# Substitutions in a minibinder against phosphoribosylglycinamide formyltransferase

Target, phosphoribosylglycinamide formyltransferase from Bacillota: MSRVKIAVLISGSGSNLQALMDSIKLGEIDGDIKLVISNKKGVYGLERAETNNIKTYVIDRETYAEQKQRDNLLLDLLESNKIDLVVLAGYLAMVPENVINRYRNKIINIHPSLIPSFSGKGFYGGNVHRAAVERGVKITGATVHFVNEETDGGPIILQEIVKVDVKDTAEDVQKKVLEVEHKILPYAVKLFIERRLRVVDNKVEILQ

Starting design, a 79-residue minibinder: HFPPGMSPEEKEAVMKIRVQRKIDDTGMELKHLKAQLADALAKPESYLDRASDIDYLQFQIRIATLRLRDAKAERARRQ

Predicted complex (target, then binder):
């Protein structure tokens, strides 16, 4: 059996990409990151990939003005590299319908809240943690889930909590949540590769 | 996480290396974020994503700055 071929999609610094690469290097995950795709040029996550001899591509709006062109190019890259699993690791663009249809239950995302809280339309980047702090929650966290047509609405794989101190800023909360993300995202990828994720009725059973 | 059988001295030496790698990595991240912010600020106000890109990058810079400060403090405590 060949190793599971992974594409990682990023929009920024790629700390979750680094956590996944580190877990692979340590032998904790038996996967093969074939390519990294960014929707933004010049992001540190691209350098992380290149330093690790992983092919990189940029599909940005400046180079490819039409969305249908970007959507088709993304699917072409995934299929031509025979990708088995797509991992969104700080990817701030919407996954297009053609990719969702082709990769149903094979697209994993990490979201910096306990879905359904602070999730869905409009909740991305720093505004998730600012909203949590402004609301005064005592517990937040991160969620790993499969991606479907609904923003942050696919079957949940893993969640882990983070305690929020009343004096925490949004920046403090994101720092705490990132530590959790770096733990649960690689673990969810490990479970996928081991074929331990079964989807039934929009829920995930983790098999032994 | 440490290999089995590692002495306290060996664990401490590994931790010093890991802290220095975190400092170096966060420094490089900050360099990229600042370059991206400069590029975003140079775009015309008509650029559709300008305001959201600037807000995102400023937030990420503040976080990376906090992480760098904390990592340097950890290095100092281990010396």
């Amino acid at each position: 059996m060949s190793r599971v071929k992974i594409a990682v999609l990023i929009s920024g610094s790629g700390s979750n990409l680094q956590a996944l690469m580190d877990s692979i290097k340590l032998g904790e995950i038996d996967g093969d990151i074939k390519l990294v795709i960014s929707n933004k040029k010049g992001v540190y996550g691209l350098e992380r990939a290149e330093t690790n001899n992983i092919k990189t591509y940029v599909i940005d709006r400046e180079t490819y003005a039409e969305q249908k062109q970007r959507d088709n190019l993304l699917l072409d890259l995934l299929e031509s590299n025979k990708i088995d699993l797509v991992v969104l690791a700080g990817y701030l663009a919407m996954v297009p319908e053609n990719v969702i249809n082709r990769y149903r239950n094979k697209i994993i995302n990490i979201h910096p809240s306990l879905i359904p809280s602070f999730s869905g339309k409009g909740f991305y980047g720093g505004n998730v943690h600012r909203a949590a702090v402004e609301r005064g929650v005592k517990i937040t966290g991160a969620t790993v889930h499969f991606v479907n047509e609904e923003t942050d609405g696919g079957p949940i794989i893993l969640q882990e909590i983070v305690k929020v101190d009343v004096k925490d800023t949004a920046e403090d909360v994101q720092k705490k949540v990132l530590e959790v993300e770096h733990k649960i995202l690689p673990y969810a990828v490990k479970l996928f590769i081991e074929r331990r994720l079964r989807v039934v009725d929009n829920k995930v059973e983790i098999l032994q | 996480h440490f290999p089995p059988g590692m002495s306290p001295e060996e664990k401490e030496a590994v931790m010093k290396i890991r802290v220095q790698r975190k400092i170096d990595d966060t420094g490089m991240e900050l360099k990229h974020l600042k370059a991206q912010l400069a590029d975003a600020l140079a775009k015309p106000e008509s650029y559709l994503d300008r305001a959201s890109d600037i807000d995102y990058l400023q937030f990420q810079i503040r976080i990376a700055t906090l992480r760098l400060r904390d990592a340097k403090a950890e290095r100092a405590r281990r010396q």

Helix 1 of the binder lies against target Ser13, Val43, Tyr44, Glu47 and Arg48, and the following loop reaches target Arg61 and Glu62. Helix 2 runs past target Lys40, Leu92, Gly126 and Arg130 to the target helix bearing Ala170, Glu171, Gln174 and Lys175. All structures and changes in binding described here come from computation, not experiment.

## Trial 1: His32Lys + Ile63Asp + Arg67His

In helix 1, binder His32 rests against target Tyr44 and Glu47 and hydrogen-bonds to the latter. In helix 2, binder Ile63 contacts target Glu171 and Gln174, and binder Arg67 contacts target Lys175. Together, the substitutions are predicted to destabilize the complex severely, and the starting design remains the running best. The variant cannot be placed reliably on the target. An aspartate beside target Glu171 may be repelled, but no single substitution can be blamed.

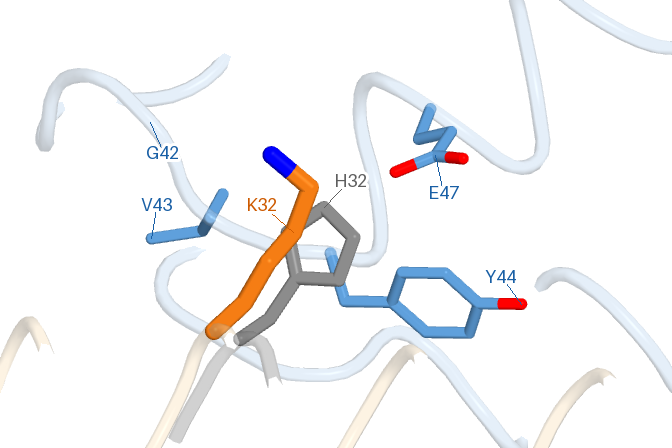
Binder His32Lys, with the old side chain in gray, the new one in orange, and target Gly42, Val43, Tyr44 and Glu47 in blue. Only one of the repeated predictions is pictured each time, with dashes for its possible hydrogen bonds; the discussion ignores those that don't recur across predictions.

## Trial 2: Phe59Trp

Binder Phe59, in helix 2, lies on target Gly126, Ala170 and Glu171. The modelled interface improves with tryptophan, and this variant becomes the running best. The indole keeps those contacts, reaches target Arg130 and hydrogen-bonds to target Gln174, while binder Arg62 no longer sits near the like charge of target Arg130. The larger ring and its NH donor plausibly account for the gain.

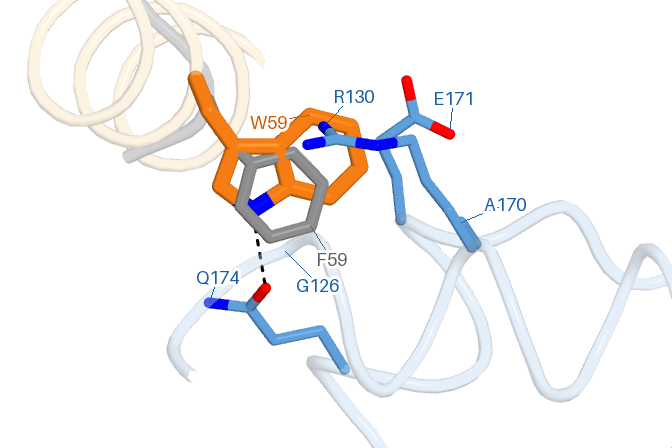
Binder Phe59Trp with target Gly126, Arg130, Ala170, Glu171 and Gln174.

## Trial 3: Lys43Tyr

From the binder's loop, Lys43 forms a salt bridge with target Glu62. The tyrosine variant underperforms the running best in silico and is dropped. Tyrosine finds no lasting partner, although binder Tyr56 gains a contact with target Gly125. The cost could reflect the lost charge pair or a bulky ring ill suited to this loop.

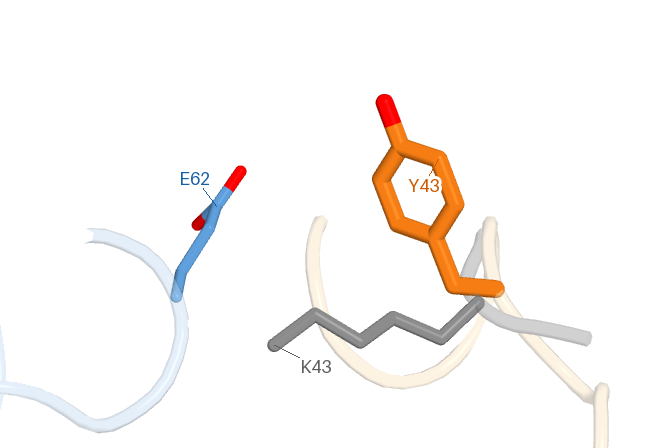
Binder Lys43Tyr with target Glu62.

## Trial 4: His32Met

In the running best, binder His32 touches target Val43, Tyr44 and Glu47 and keeps its hydrogen bond to Glu47. Methionine is predicted to impair binding greatly, so histidine stays. The new side chain still meets target Tyr44 and Glu47 but loses Val43 and the hydrogen bond. The hydrogen bond from binder Asp25 to target Tyr44 also disappears, as does the contact of binder Trp59 with target Arg130. A flexible chain may support this patch less well than a flat ring.

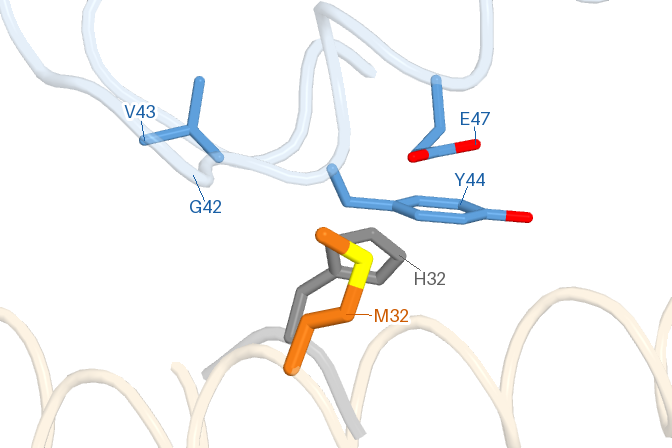
Binder His32Met with target Gly42, Val43, Tyr44 and Glu47.

## Trial 5: Asp55Leu

Binder Asp55, in helix 2, makes a salt bridge with target Arg130. With leucine the modelled interface deteriorates sharply, and the substitution is not kept. No dependable binding mode emerges, probably because a hydrocarbon side chain cannot balance the arginine's charge.

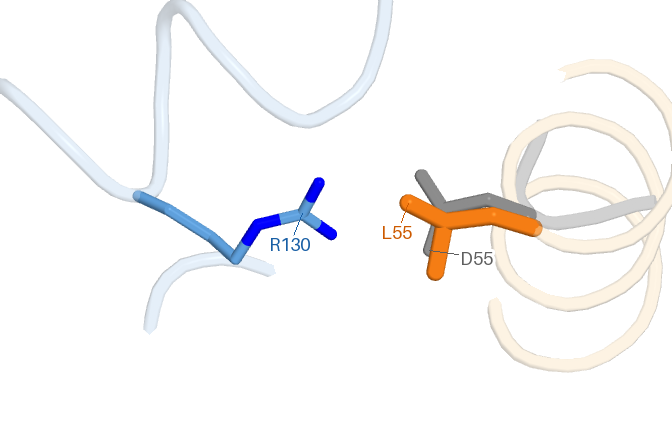
Binder Asp55Leu, superposed on the running best's pose, with target Arg130.

## Trial 6: Asp53Leu

Nearby in helix 2, binder Asp53 pairs with the charge of target Lys40. Leucine is predicted to destabilize the complex, leaving the running best unchanged. It only grazes the lysine. New hydrogen bonds, from binder Tyr47 to target Glu62 and from the backbone of binder Leu48 to target Arg61, apparently do not make up for the salt bridge.

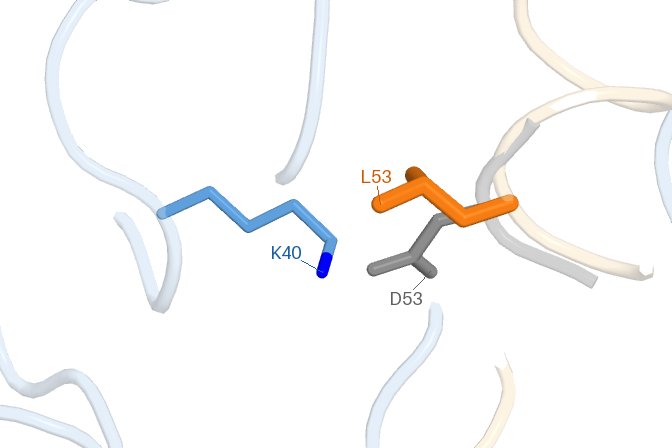
Binder Asp53Leu with target Lys40.

## Trial 7: Glu29Pro

Binder Glu29, in helix 1, hydrogen-bonds to target Ser13 and lies against both it and target Tyr44. In silico, the proline variant underperforms by a wide margin and is discarded. Its position on the target is uncertain. Proline removes the hydrogen-bonding side chain and lacks a backbone NH, so it may also distort the helix.

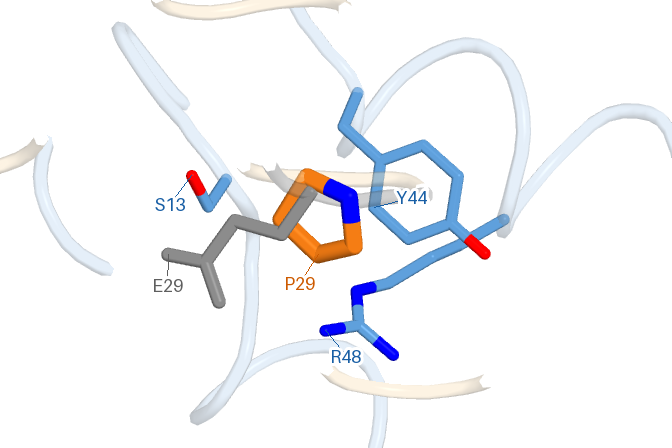
Binder Glu29Pro with target Ser13, Tyr44 and Arg48.

## Trial 8: Glu29Asn + His32Glu + Gln60Asp

Binder Glu29 and His32 together cover target Ser13, Val43, Tyr44 and Glu47, while binder Gln60, in helix 2, now only brushes target Gln174. The combination is predicted to impair binding severely and is not carried forward. No reliable pose is available to explain this. Exchanging a ring for a carboxylate beside target Glu47 is a plausible cause, though the three effects cannot be separated.

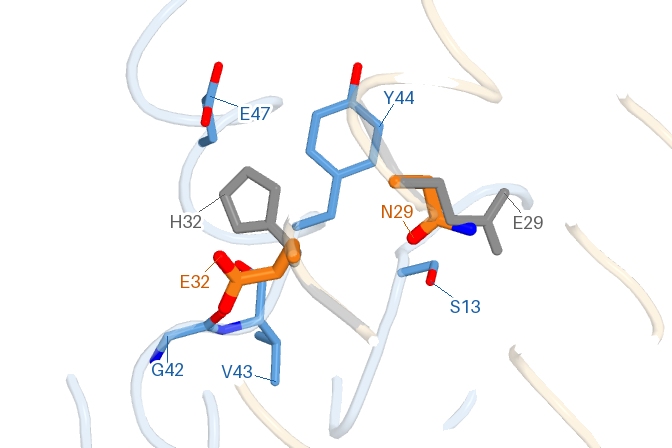
Binder His32Glu + Glu29Asn, superposed on the running best's pose, with target Ser13, Gly42, Val43, Tyr44 and Glu47.

## Trial 9: His32Phe

Binder His32 sets its ring against target Val43, Tyr44 and Glu47, with a hydrogen bond to the glutamate. The phenylalanine variant outperforms the running best in silico and replaces it. The phenyl ring keeps all three neighbors without the hydrogen bond. Given the methionine result, aromatic shape seems to matter more here than either hydrogen bonding or hydrophobicity alone.

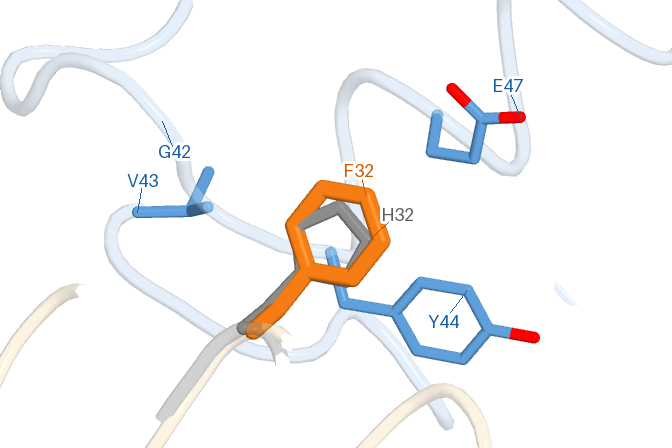
Binder His32Phe with target Gly42, Val43, Tyr44 and Glu47.

## Trial 10: Ile63Gly

Binder Ile63 leans on target Glu171 and Gln174. Removing its side chain leaves predicted binding about the same, and the running best stands. Glycine hardly reaches either residue, while binder Trp59 gains target Gly125 and His129 and loses its hydrogen bond to target Gln174. These gains and losses may cancel.

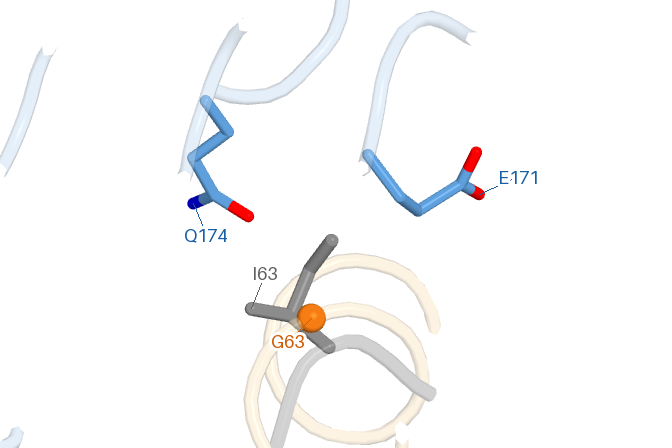
Binder Ile63Gly with target Glu171 and Gln174.

## Trial 11: Trp59Phe + Gln60Glu + Ile63Gly

Binder Trp59 contacts target Gly126, Arg130, Ala170 and Glu171 and hydrogen-bonds to target Gln174. Binder Gln60 grazes that glutamine, and binder Ile63 lies on it and on target Glu171. The three substitutions are predicted to stabilize the complex, and all are carried forward.

The restored binder Phe59 meets target Gly126, His129, Ala170, Glu171 and Gln174. Binder Glu60 hydrogen-bonds to target Gln174, and binder Gly63 makes little contact. Binder Tyr56, Leu66 and Arg67 gain target Gly125, Asp172 and Leu178, respectively. Smaller side chains may let helix 2 settle closer, but glycine alone is neutral and no one substitution can be credited.

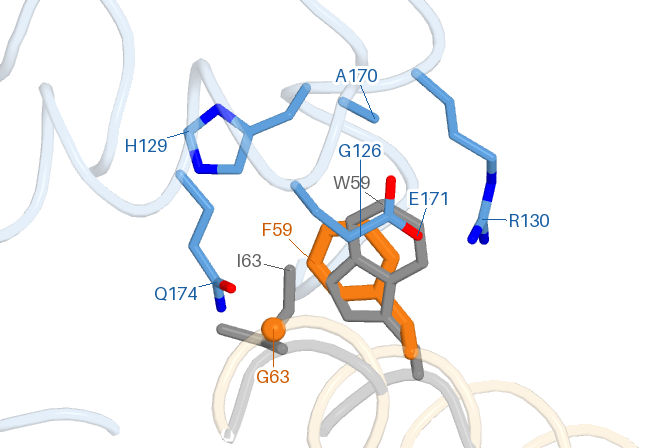
Binder Trp59Phe + Ile63Gly with target Gly126, His129, Arg130, Ala170, Glu171 and Gln174.

## Trial 12: Leu66Lys

Binder Leu66, in helix 2, touches target Glu171 and Asp172. The lysine variant roughly matches the running best in silico and is not adopted. Lysine keeps both contacts and adds a salt bridge to target Asp172, but its proximity to target Lys175 may offset that attraction.

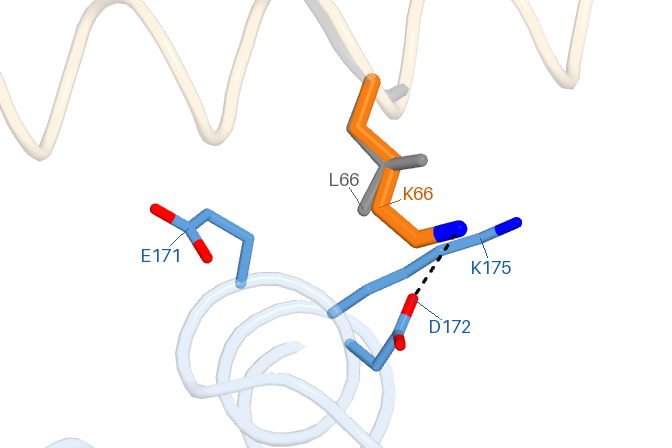
Binder Leu66Lys with target Glu171, Asp172 and Lys175.

## Trial 13: Lys43Thr

Binder Lys43 still forms its salt bridge with target Glu62. Threonine has little predicted effect on binding, and lysine is retained. The new residue makes no persistent target contact, so the bridge appears dispensable in this background. The tyrosine penalty may therefore stem from the ring itself, or from the different design in which it is tested.

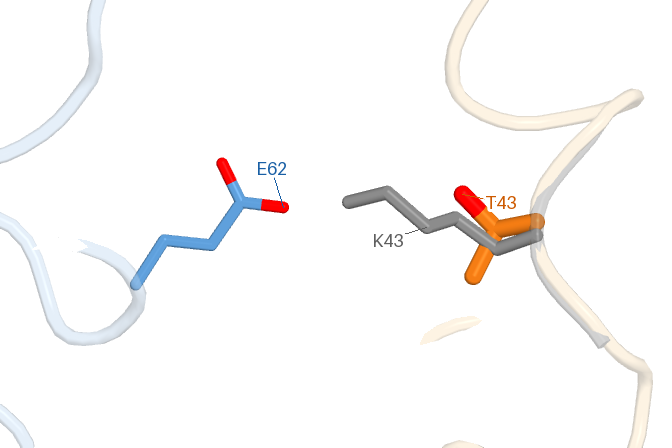
Binder Lys43Thr with target Glu62.

## Trial 14: Gln36Glu

Binder Gln36, in helix 1, rests on target Val43. The modelled interface is about as favorable with glutamate, so the running best is unchanged. The valine contact persists, and binder Tyr56 gains target Tyr124. The added charge forms no salt bridge, which may explain its small effect.

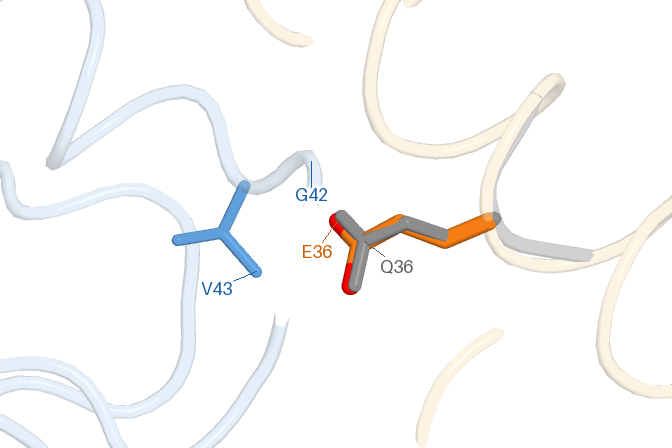
Binder Gln36Glu with target Gly42 and Val43.

## Trial 15: Gln36Gly

This substitution removes the side chain with which binder Gln36 touches target Val43. Predicted stability of the complex is essentially unaltered, and glutamine stays. Glycine holds no stable contact with the target, suggesting that this position contributes little.

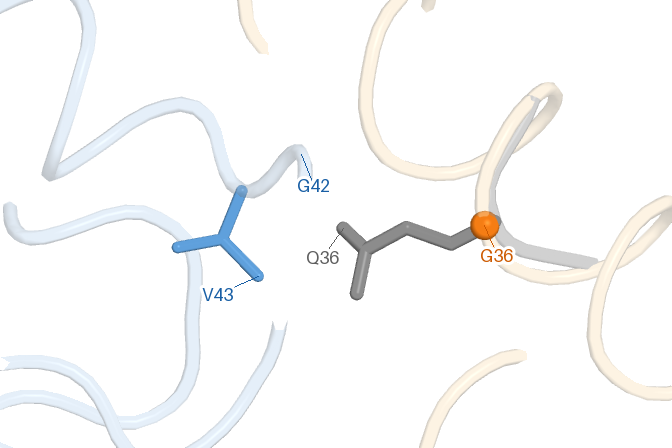
Binder Gln36Gly with target Gly42 and Val43.

## Final design: His32Phe + Gln60Glu + Ile63Gly

The overall best is the variant from trial 11, which far outperforms the starting design in silico and has a confidently modelled interface.

Final sequence: HFPPGMSPEEKEAVMKIRVQRKIDDTGMELKFLKAQLADALAKPESYLDRASDIDYLQFEIRGATLRLRDAKAERARRQ

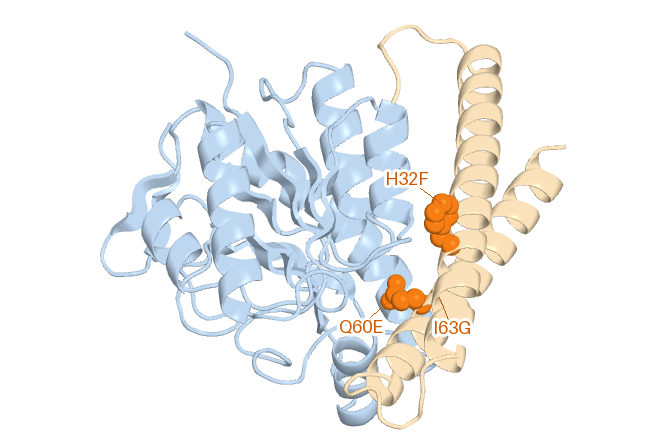
The final complex, with the target in pale blue, the binder in pale orange and side chains that differ from the start as orange spheres.

## What the predictions favor

On binder helix 1, the predictions favor an aromatic ring at position 32 against target Val43, Tyr44 and Glu47, with phenylalanine the best of those tried. Beside it, binder Glu29 hydrogen-bonds to target Ser13, and the untested binder Asp25 pairs with target Arg48.

On helix 2, they favor carboxylates at position 53 and especially 55, facing target Lys40 and Arg130. Binder position 59 carries broad aromatic packing. Tryptophan is preferred in the starting background, but phenylalanine combined with binder Glu60 and Gly63 fares best, so these positions should be judged together.

Binder positions 36, 43 and 66 tolerate some change, and a salt bridge lost at 43 or gained at 66 need not alter predicted binding. The changes to avoid are methionine at 32, proline at 29, tyrosine at 43 and leucine at 53 or 55. Charged residues at 32 are also suspect, although they appear only alongside other substitutions.